Mutating a nanobody against a MutS-like N-terminal domain

The target was a DNA mismatch repair protein MutS-like N-terminal domain-containing protein from Bacteroidota.

Target sequence: MKKNPINKEHYKSFRTIRNKYPGAVVLLKLAGDYTAFGDHAAIIHRLTGHCLSTLPGIGTICSFSFAETDSILHKLVKAGHKVALCEPLEKL

Starting nanobody, numbered sequentially along the chain: EVQLQASGGGLVQAGGSLRLSCAASGRTISSYNMAWFRQAPGKEREFVTAISAIGGYTSYTDSVKGRFTISRDNAKNTVYLEMNSLKPEDTAVYYCATAQAIVVDGGIDRSDVDYWGQGTQVTVSS

Predicted structure:
Amino acid sequence: MKKNPINKEHYKSFRTIRNKYPGAVVLLKLAGDYTAFGDHAAIIHRLTGHCLSTLPGIGTICSFSFAETDSILHKLVKAGHKVALCEPLEKL
Amino acid sequence: EVQLQASGGGLVQAGGSLRLSCAASGRTISSYNMAWFRQAPGKEREFVTAISAIGGYTSYTDSVKGRFTISRDNAKNTVYLEMNSLKPEDTAVYYCATAQAIVVDGGIDRSDVDYWGQGTQVTVSS
Repeated sequence: MKKNPINKEHYKSFRTIRNKYPGAVVLLKLAGDYTAFGDHAAIIHRLTGHCLSTLPGIGTICSFSFAETDSILHKLVKAGHKVALCEPLEKL
Repeated sequence: EVQLQASGGGLVQAGGSLRLSCAASGRTISSYNMAWFRQAPGKEREFVTAISAIGGYTSYTDSVKGRFTISRDNAKNTVYLEMNSLKPEDTAVYYCATAQAIVVDGGIDRSDVDYWGQGTQVTVSS
């Protein structure tokens, strides 16, 4: 299994979900990872030390494996964040 | 496409227990956030509980916390709702559902439901 590259449709999904769940950090399930975008990626970096990346046309992201999810969720919830666990919006 | 078949409803006395099952076919449920909603007569369909695809994180509406337990068995492609200490206000048609998004401890918005199952009637007599 290969990871799909993060693309503009994934970023569109993030924006749509962010609008539905104001106040939640949005984690998008992409292959074997969760990915956060923009200011949500920065929150995860600040709280957990996970590295940020920048993608052309998309901006800042932070990706982490499913194995790391419990630790990251715990830190986010402890810091007072709600967390949305999401599929990409490719149906419709 | 996934098809969802809820079962296990029935008539039970207040204080009693029921276990609902939601068998999925067409696709495996291991990659889906799964939920139970319910609809009482004359009311809107409301969120009851959900379980995330990854990590099994659960969410419950306040009125069922401590009484209801959601679980999944990916090998059987089935989601369960264990309902204990039932009250007459739990009377409703219960629907299982798949969803694009789940807020940990916050539940699932109806607009994020992808597929609805058939409902199963739960009636709790006093």

All structures and binding outcomes described here came from computational prediction, not from measurement.

The first candidate carried Ile102Trp in the binder's CDR3. Ile102 lay against target Leu85, a strand residue to which it was also hydrogen bonded backbone to backbone. The variant's predicted affinity was lower than that of the starting design, which remained the incumbent. No reliable binding arrangement emerged, so it could only be inferred that the indole was too bulky beside the strand.

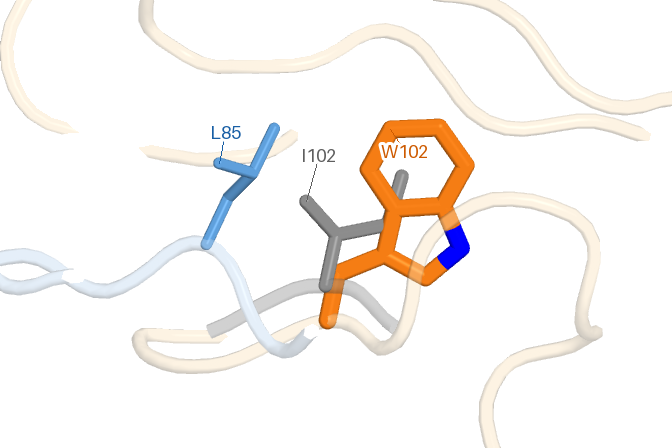
Ile102Trp beside target Leu85, with the old side chain in gray, the new one in orange and the target in blue. Each close-up shows one of several predicted models, with close polar atoms joined by dashes; the description keeps to bonds found in a majority of the models.

Asp114Ser changed a CDR3 residue that had no persistent contact with the target. The mutation was expected to raise affinity, and this candidate became the incumbent. Serine made no persistent contact either, leaving the gain unexplained by the interface, although losing a charge might have affected the loop indirectly.

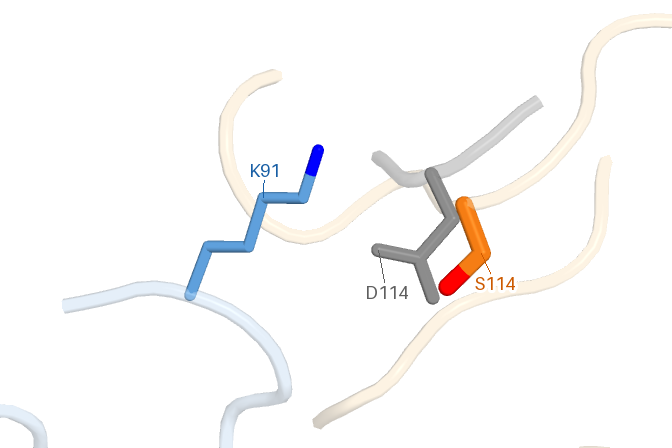
Asp114Ser, shown with target Lys91.

Ile54Val shortened a CDR2 side chain that rested against target Tyr34 and Phe66. Here the mutation kept predicted binding about steady, and the incumbent stayed. Valine touched both aromatic residues as well as target Lys29, suggesting that the smaller branched hydrocarbon covered this patch adequately.

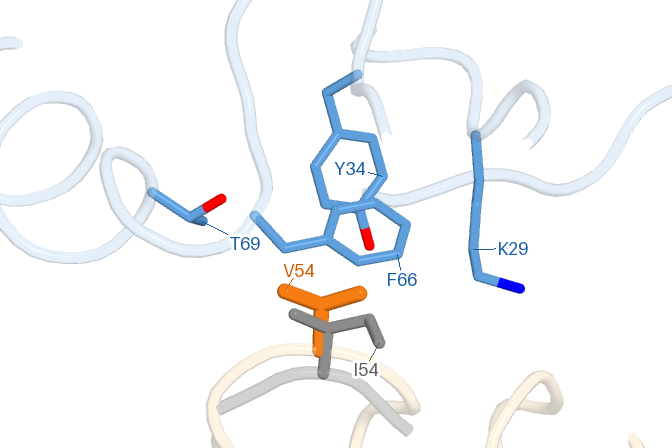
Ile54Val with target Lys29, Tyr34, Phe66 and Thr69.

Val104Ile enlarged a CDR3 residue that paired its backbone with target Val83 and leaned on target Leu85. Compared with the incumbent, the variant had lower predicted affinity and was set aside. Isoleucine kept these interactions and added side-chain contact with Val83, but binder Tyr57 lost its packing against target Thr69 and Asp70. In this background, the extra methyl group may have disturbed the neighboring fit.

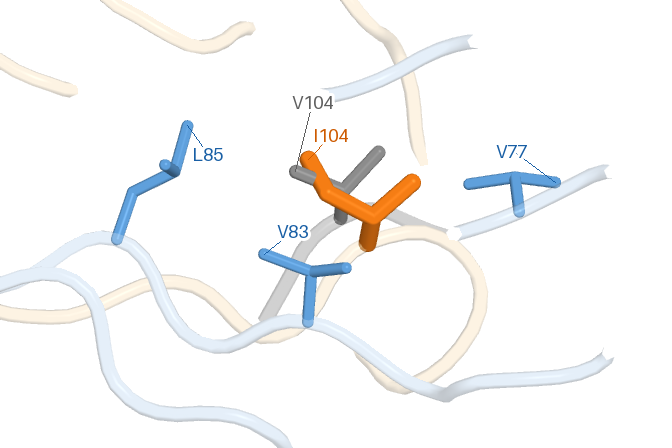
Val104Ile with target Val77, Val83 and Leu85.

Ile102Val trimmed the binder side chain lying against target Leu85. It was expected to lower affinity and was not retained. The backbone hydrogen bond survived, but valine no longer packed against Leu85. That loss of nonpolar contact apparently outweighed a new contact between binder Ala101 and target Tyr21.

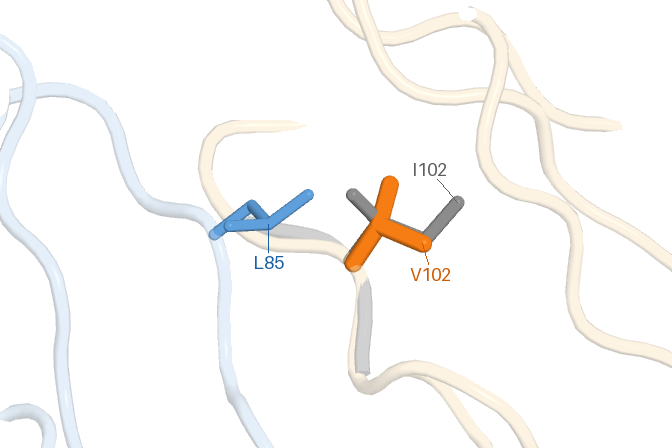
Ile102Val beside target Leu85.

The next candidate combined Ile54Val, Ile102Val, Val104Ile and Ile108Leu. In the incumbent, Ile54 touched target Tyr34 and Phe66, Ile102 and Val104 ran along the target strand at Leu85 and Val83, and Ile108 in CDR3 grazed target Tyr21. Here the combination raised predicted binding, and all four mutations passed into the new incumbent.

Val54 kept the aromatic contacts, Val102 kept only its backbone bond, Ile104 kept its backbone bond while packing against Val83 instead of Leu85, and Leu108 still only grazed Tyr21. Three of these mutations had been neutral or unfavorable alone, and Ile108Leu had not been tested separately, so none could be given the credit. Shrinking residue 102 while enlarging residue 104 may have allowed a complementary fit.

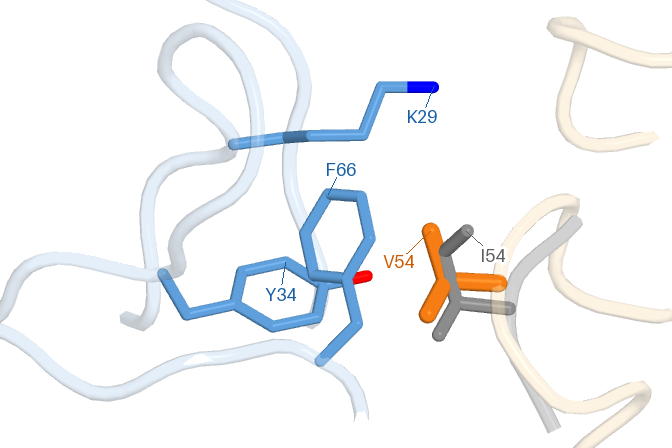
Ile54Val, one of the combined mutations, with target Lys29, Tyr34 and Phe66.

Tyr57Ser removed a CDR2 ring that lay across target Thr69, Asp70, Leu73 and Leu85 and hydrogen bonded to the backbone of Asp70. Predicted affinity was far below the incumbent's, and tyrosine was kept. Serine only brushed the leucines. Although it also has a hydroxyl, it was presumably too short to fill the space between helix and strand or to reach Asp70.

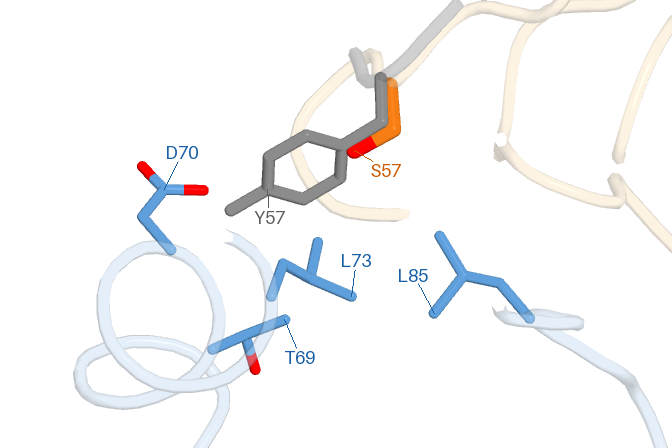
Tyr57Ser with target Thr69, Asp70, Leu73 and Leu85.

Ile104Thr introduced a polar group where the binder packed against target Val83 and paired with its backbone. The mutation was expected to leave affinity essentially intact, so the incumbent stood. Threonine kept the pairing and exchanged the packing for an additional hydrogen bond to the Val83 backbone, while binder Asp112 lost packing against target Lys20. The new bond plausibly offset the lost contacts.

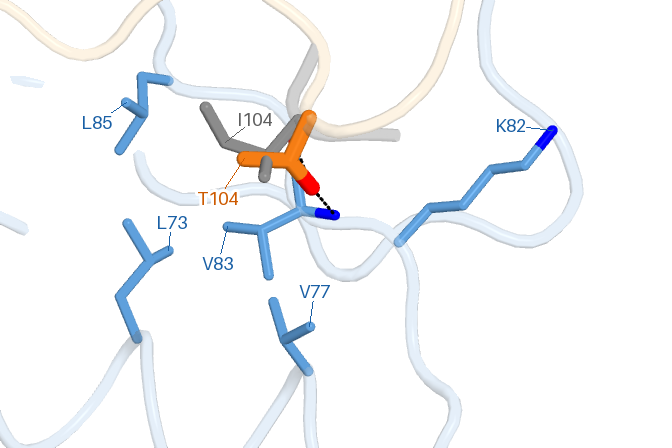
Ile104Thr with target Leu73, Val77, Lys82, Val83 and Leu85.

Asn33Leu, Tyr57Phe, Asp105Glu and Asp112Asn were then introduced together. Asn33 in CDR1 had hydrogen bonded to the backbone of target Leu85, and Tyr57 to that of target Asp70. In CDR3, Asp105 had lightly touched target Val77 and Lys82, while Asp112 had formed a salt bridge with target Lys20 and a hydrogen bond with target Tyr21. Here the mutations sharply lowered predicted binding, and none was kept. The complex could not be modelled with confidence. Removing several polar anchors at once was a plausible cause, but the individual effects could not be separated.

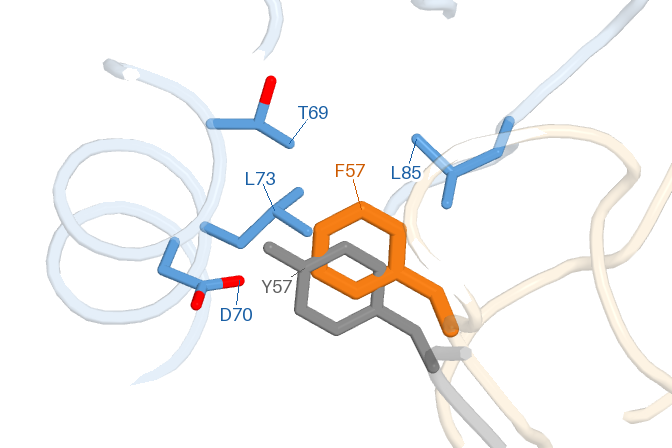
Tyr57Phe, one of the combined mutations, with target Thr69, Asp70, Leu73 and Leu85.

Gly106Thr added a side chain at a CDR3 position with no lasting target contact. The variant's predicted affinity was lower than the incumbent's, and glycine stayed. Threonine made only glancing contact with target Lys82, and binder Ile104 lost its packing against target Val83. A beta-branched residue may have restricted a backbone conformation that glycine allowed.

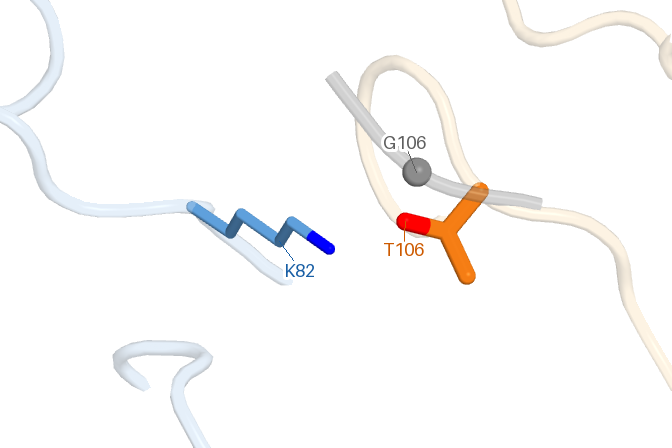
Gly106Thr near target Lys82.

Val54Asp placed a carboxylate where the binder met target Tyr34 and Phe66. It was expected to lower affinity greatly and was discarded. Aspartate made no stable contact, even with target Lys29 nearby. Binder Ser31 and Asn33 lost their hydrogen bonds to target Lys29 and Leu85, and binder Asp112 lost packing against target Lys20. New bonds from binder Gln100 to the backbone of target Glu87 and Pro88 did not make up for this. The aromatic patch, which accepted either isoleucine or valine, probably offered too little to repay the desolvation of a charge.

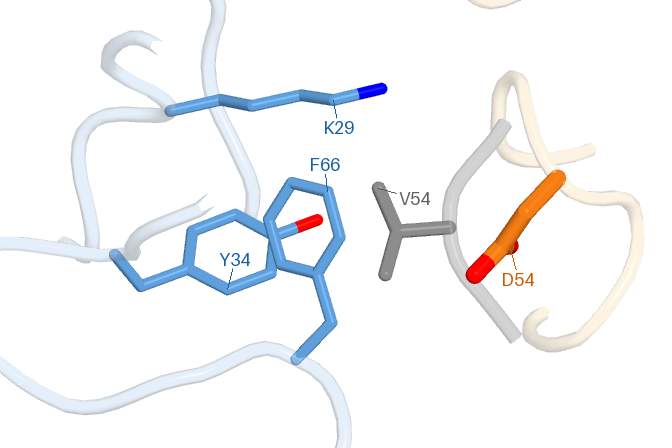
Val54Asp with target Lys29, Tyr34 and Phe66.

Ile104Asp put the same charge at the binder position that packed against target Val83. Here the mutation lowered predicted binding by a large margin, leaving the incumbent in place. The backbone pairing persisted without the packing. Binder Tyr57 lost its contact with target Thr69 and its bond to the Asp70 backbone, and binder Asp112 lost packing against target Lys20, although binder Ser111 gained a backbone bond to that lysine. Since neutral threonine had been tolerated, charge in these nonpolar surroundings was the likelier problem.

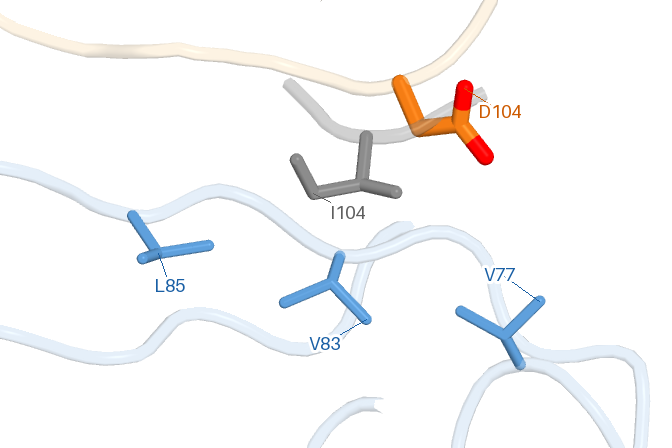
Ile104Asp with target Val77, Val83 and Leu85.

Ile104Val restored the binder's original residue in place of the isoleucine touching target Val83. Predicted affinity was lower than the incumbent's, so isoleucine remained. Valine kept the backbone bond but packed against target Leu85 rather than Val83. The preference had thus reversed since the earlier Val104Ile candidate, implying that the better choice depended on the accompanying mutations, perhaps the smaller residue at binder position 102.

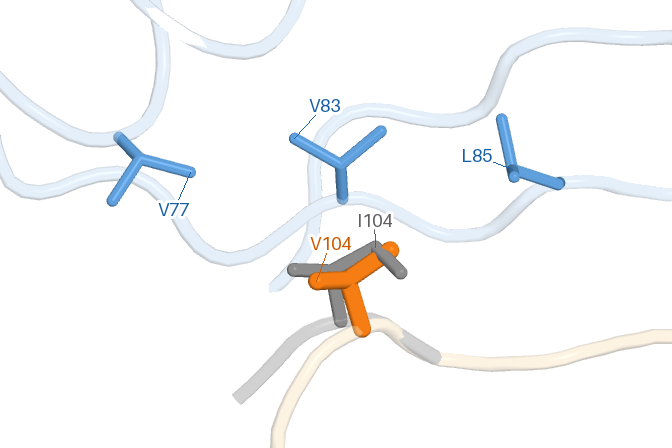
Ile104Val with target Val77, Val83 and Leu85.

Tyr57Ile substituted an aliphatic side chain for the binder ring spanning target Thr69, Asp70, Leu73 and Leu85. The mutation was expected to reduce affinity severely and was not adopted. Isoleucine packed against the leucines but lost Thr69 and Asp70, including the hydrogen bond. Together with the serine result, this suggested that neither a hydroxyl nor hydrophobicity sufficed without the length and breadth of tyrosine.

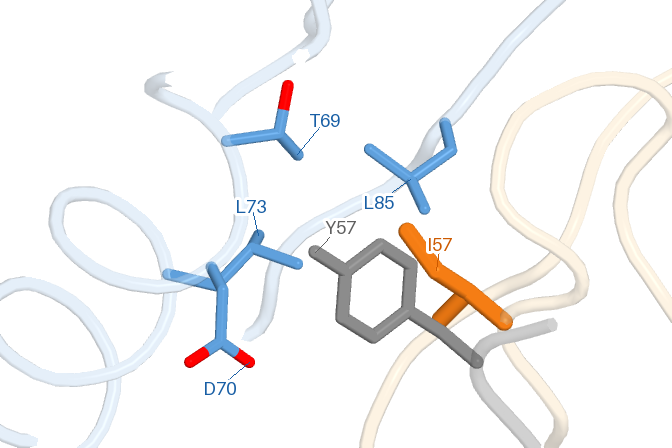
Tyr57Ile with target Thr69, Asp70, Leu73 and Leu85.

Asp112Lys reversed the charge of the binder residue that formed a salt bridge with target Lys20 and a hydrogen bond with target Tyr21. Here the mutation strongly lowered predicted binding, and aspartate was retained. Lysine still lay against Lys20 but made neither polar interaction, and the like charges probably repelled. Elsewhere, binder Tyr57 lost its bond to the backbone of target Asp70, while binder Ile104 gained contact with target Leu73.

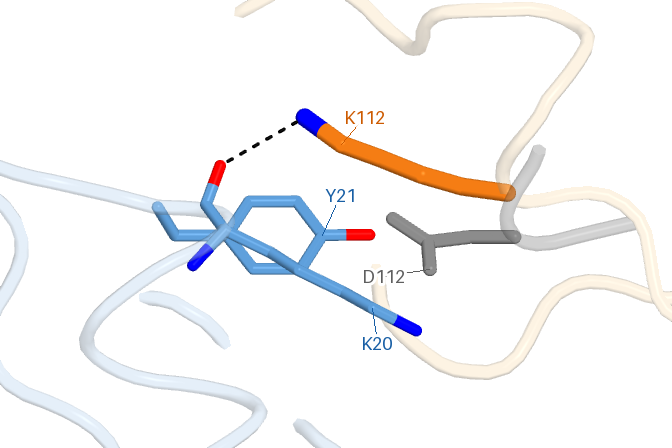
Asp112Lys with target Lys20 and Tyr21.

Ile104Leu moved the branch point of the binder side chain resting on target Val83. The variant's predicted affinity was about equal to that of the incumbent, which was kept. Leucine preserved both the packing and the backbone bond and also reached target Leu73. Beta branching therefore seemed unnecessary here, and the added contact brought no evident gain.

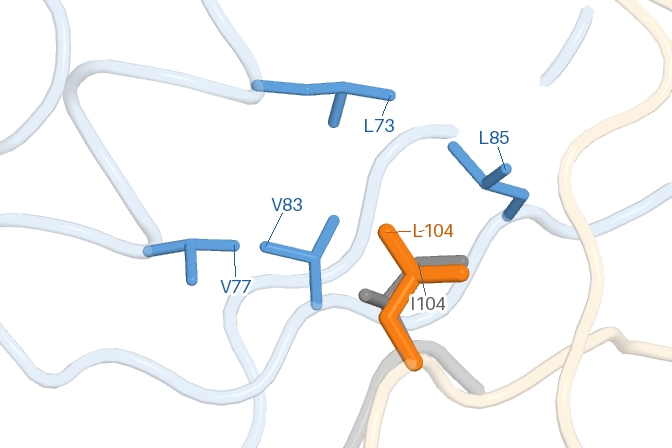
Ile104Leu with target Leu73, Val77, Val83 and Leu85.

Asp105Gly removed a binder side chain that only skimmed target Val77 and Lys82. It was expected to raise affinity, and the candidate became the incumbent. Glycine retained a faint contact with Lys82, and the backbone of binder Asp109 gained a hydrogen bond to target Tyr21. Added flexibility may have let CDR3 settle more favorably, or removing a charge near Val77 may have helped.

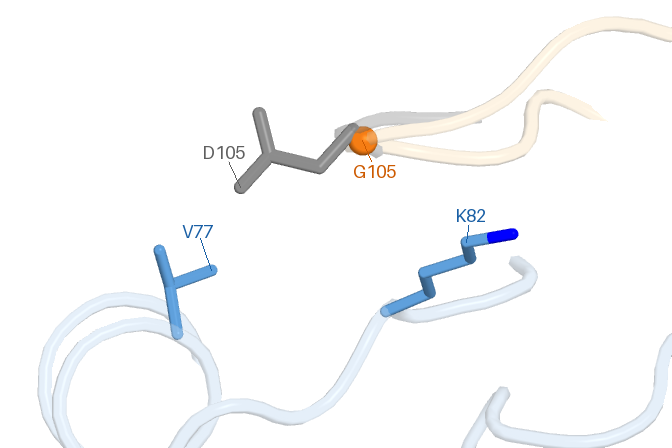
Asp105Gly with target Val77 and Lys82.

Val102Phe introduced a ring at a binder position that contacted target Leu85 only through its backbone. Here the mutation lowered predicted binding, and valine stayed. Phenylalanine kept the backbone bond but gained no packing. Binder Val54 and Asp112 lost packing against target Lys29 and Lys20, respectively, and binder Asp109 lost its bond to target Tyr21. As with tryptophan, a large ring seemed to fit poorly beside the strand.

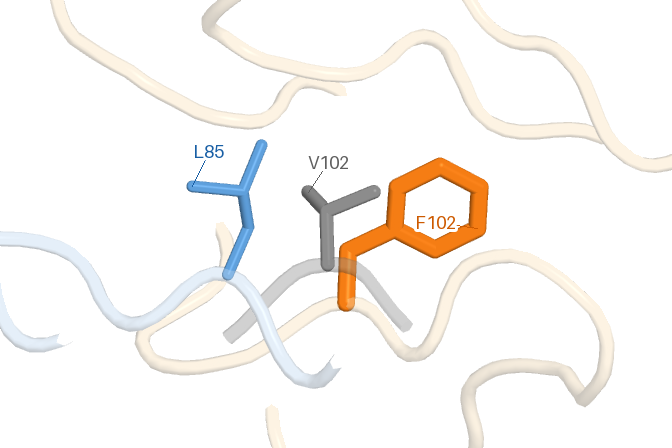
Val102Phe beside target Leu85.

The best design overall was the incumbent produced by Asp105Gly, which also carried Ile54Val, Ile102Val, Val104Ile, Ile108Leu and Asp114Ser. Its interface was modelled with confidence, and its predicted affinity was far higher than that of the starting nanobody.

Final sequence: EVQLQASGGGLVQAGGSLRLSCAASGRTISSYNMAWFRQAPGKEREFVTAISAVGGYTSYTDSVKGRFTISRDNAKNTVYLEMNSLKPEDTAVYYCATAQAVVIGGGLDRSDVSYWGQGTQVTVSS

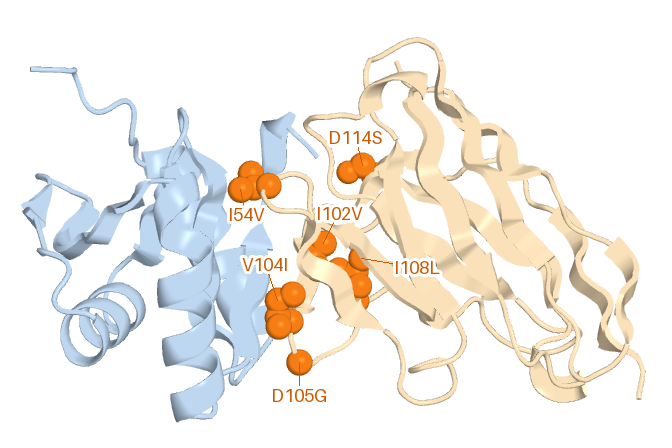
The whole final complex, with the target in pale blue, the binder in pale orange and the side chains that differ from the start as orange spheres.

The predictions favored a binder whose CDR3 ran along the target's strand, with residues 100, 102 and 104 pairing through their backbones with target Glu87, Leu85 and Val83. Binder position 102 suited a modest aliphatic residue. Position 104 suited isoleucine, leucine or threonine in the later background, and these two positions were best judged together. Glycine was favored at binder positions 105 and 106, and serine over aspartate at 114.

Around that strand, the predictions favored valine or isoleucine at binder position 54 against target Tyr34 and Phe66, tyrosine at 57 between the Thr69 to Leu73 helix and Leu85, and aspartate at 112 facing target Lys20 and Tyr21. They disfavored aromatic rings at binder position 102, negative charge at 54 or 104, positive charge at 112, and smaller, nonaromatic replacements for Tyr57.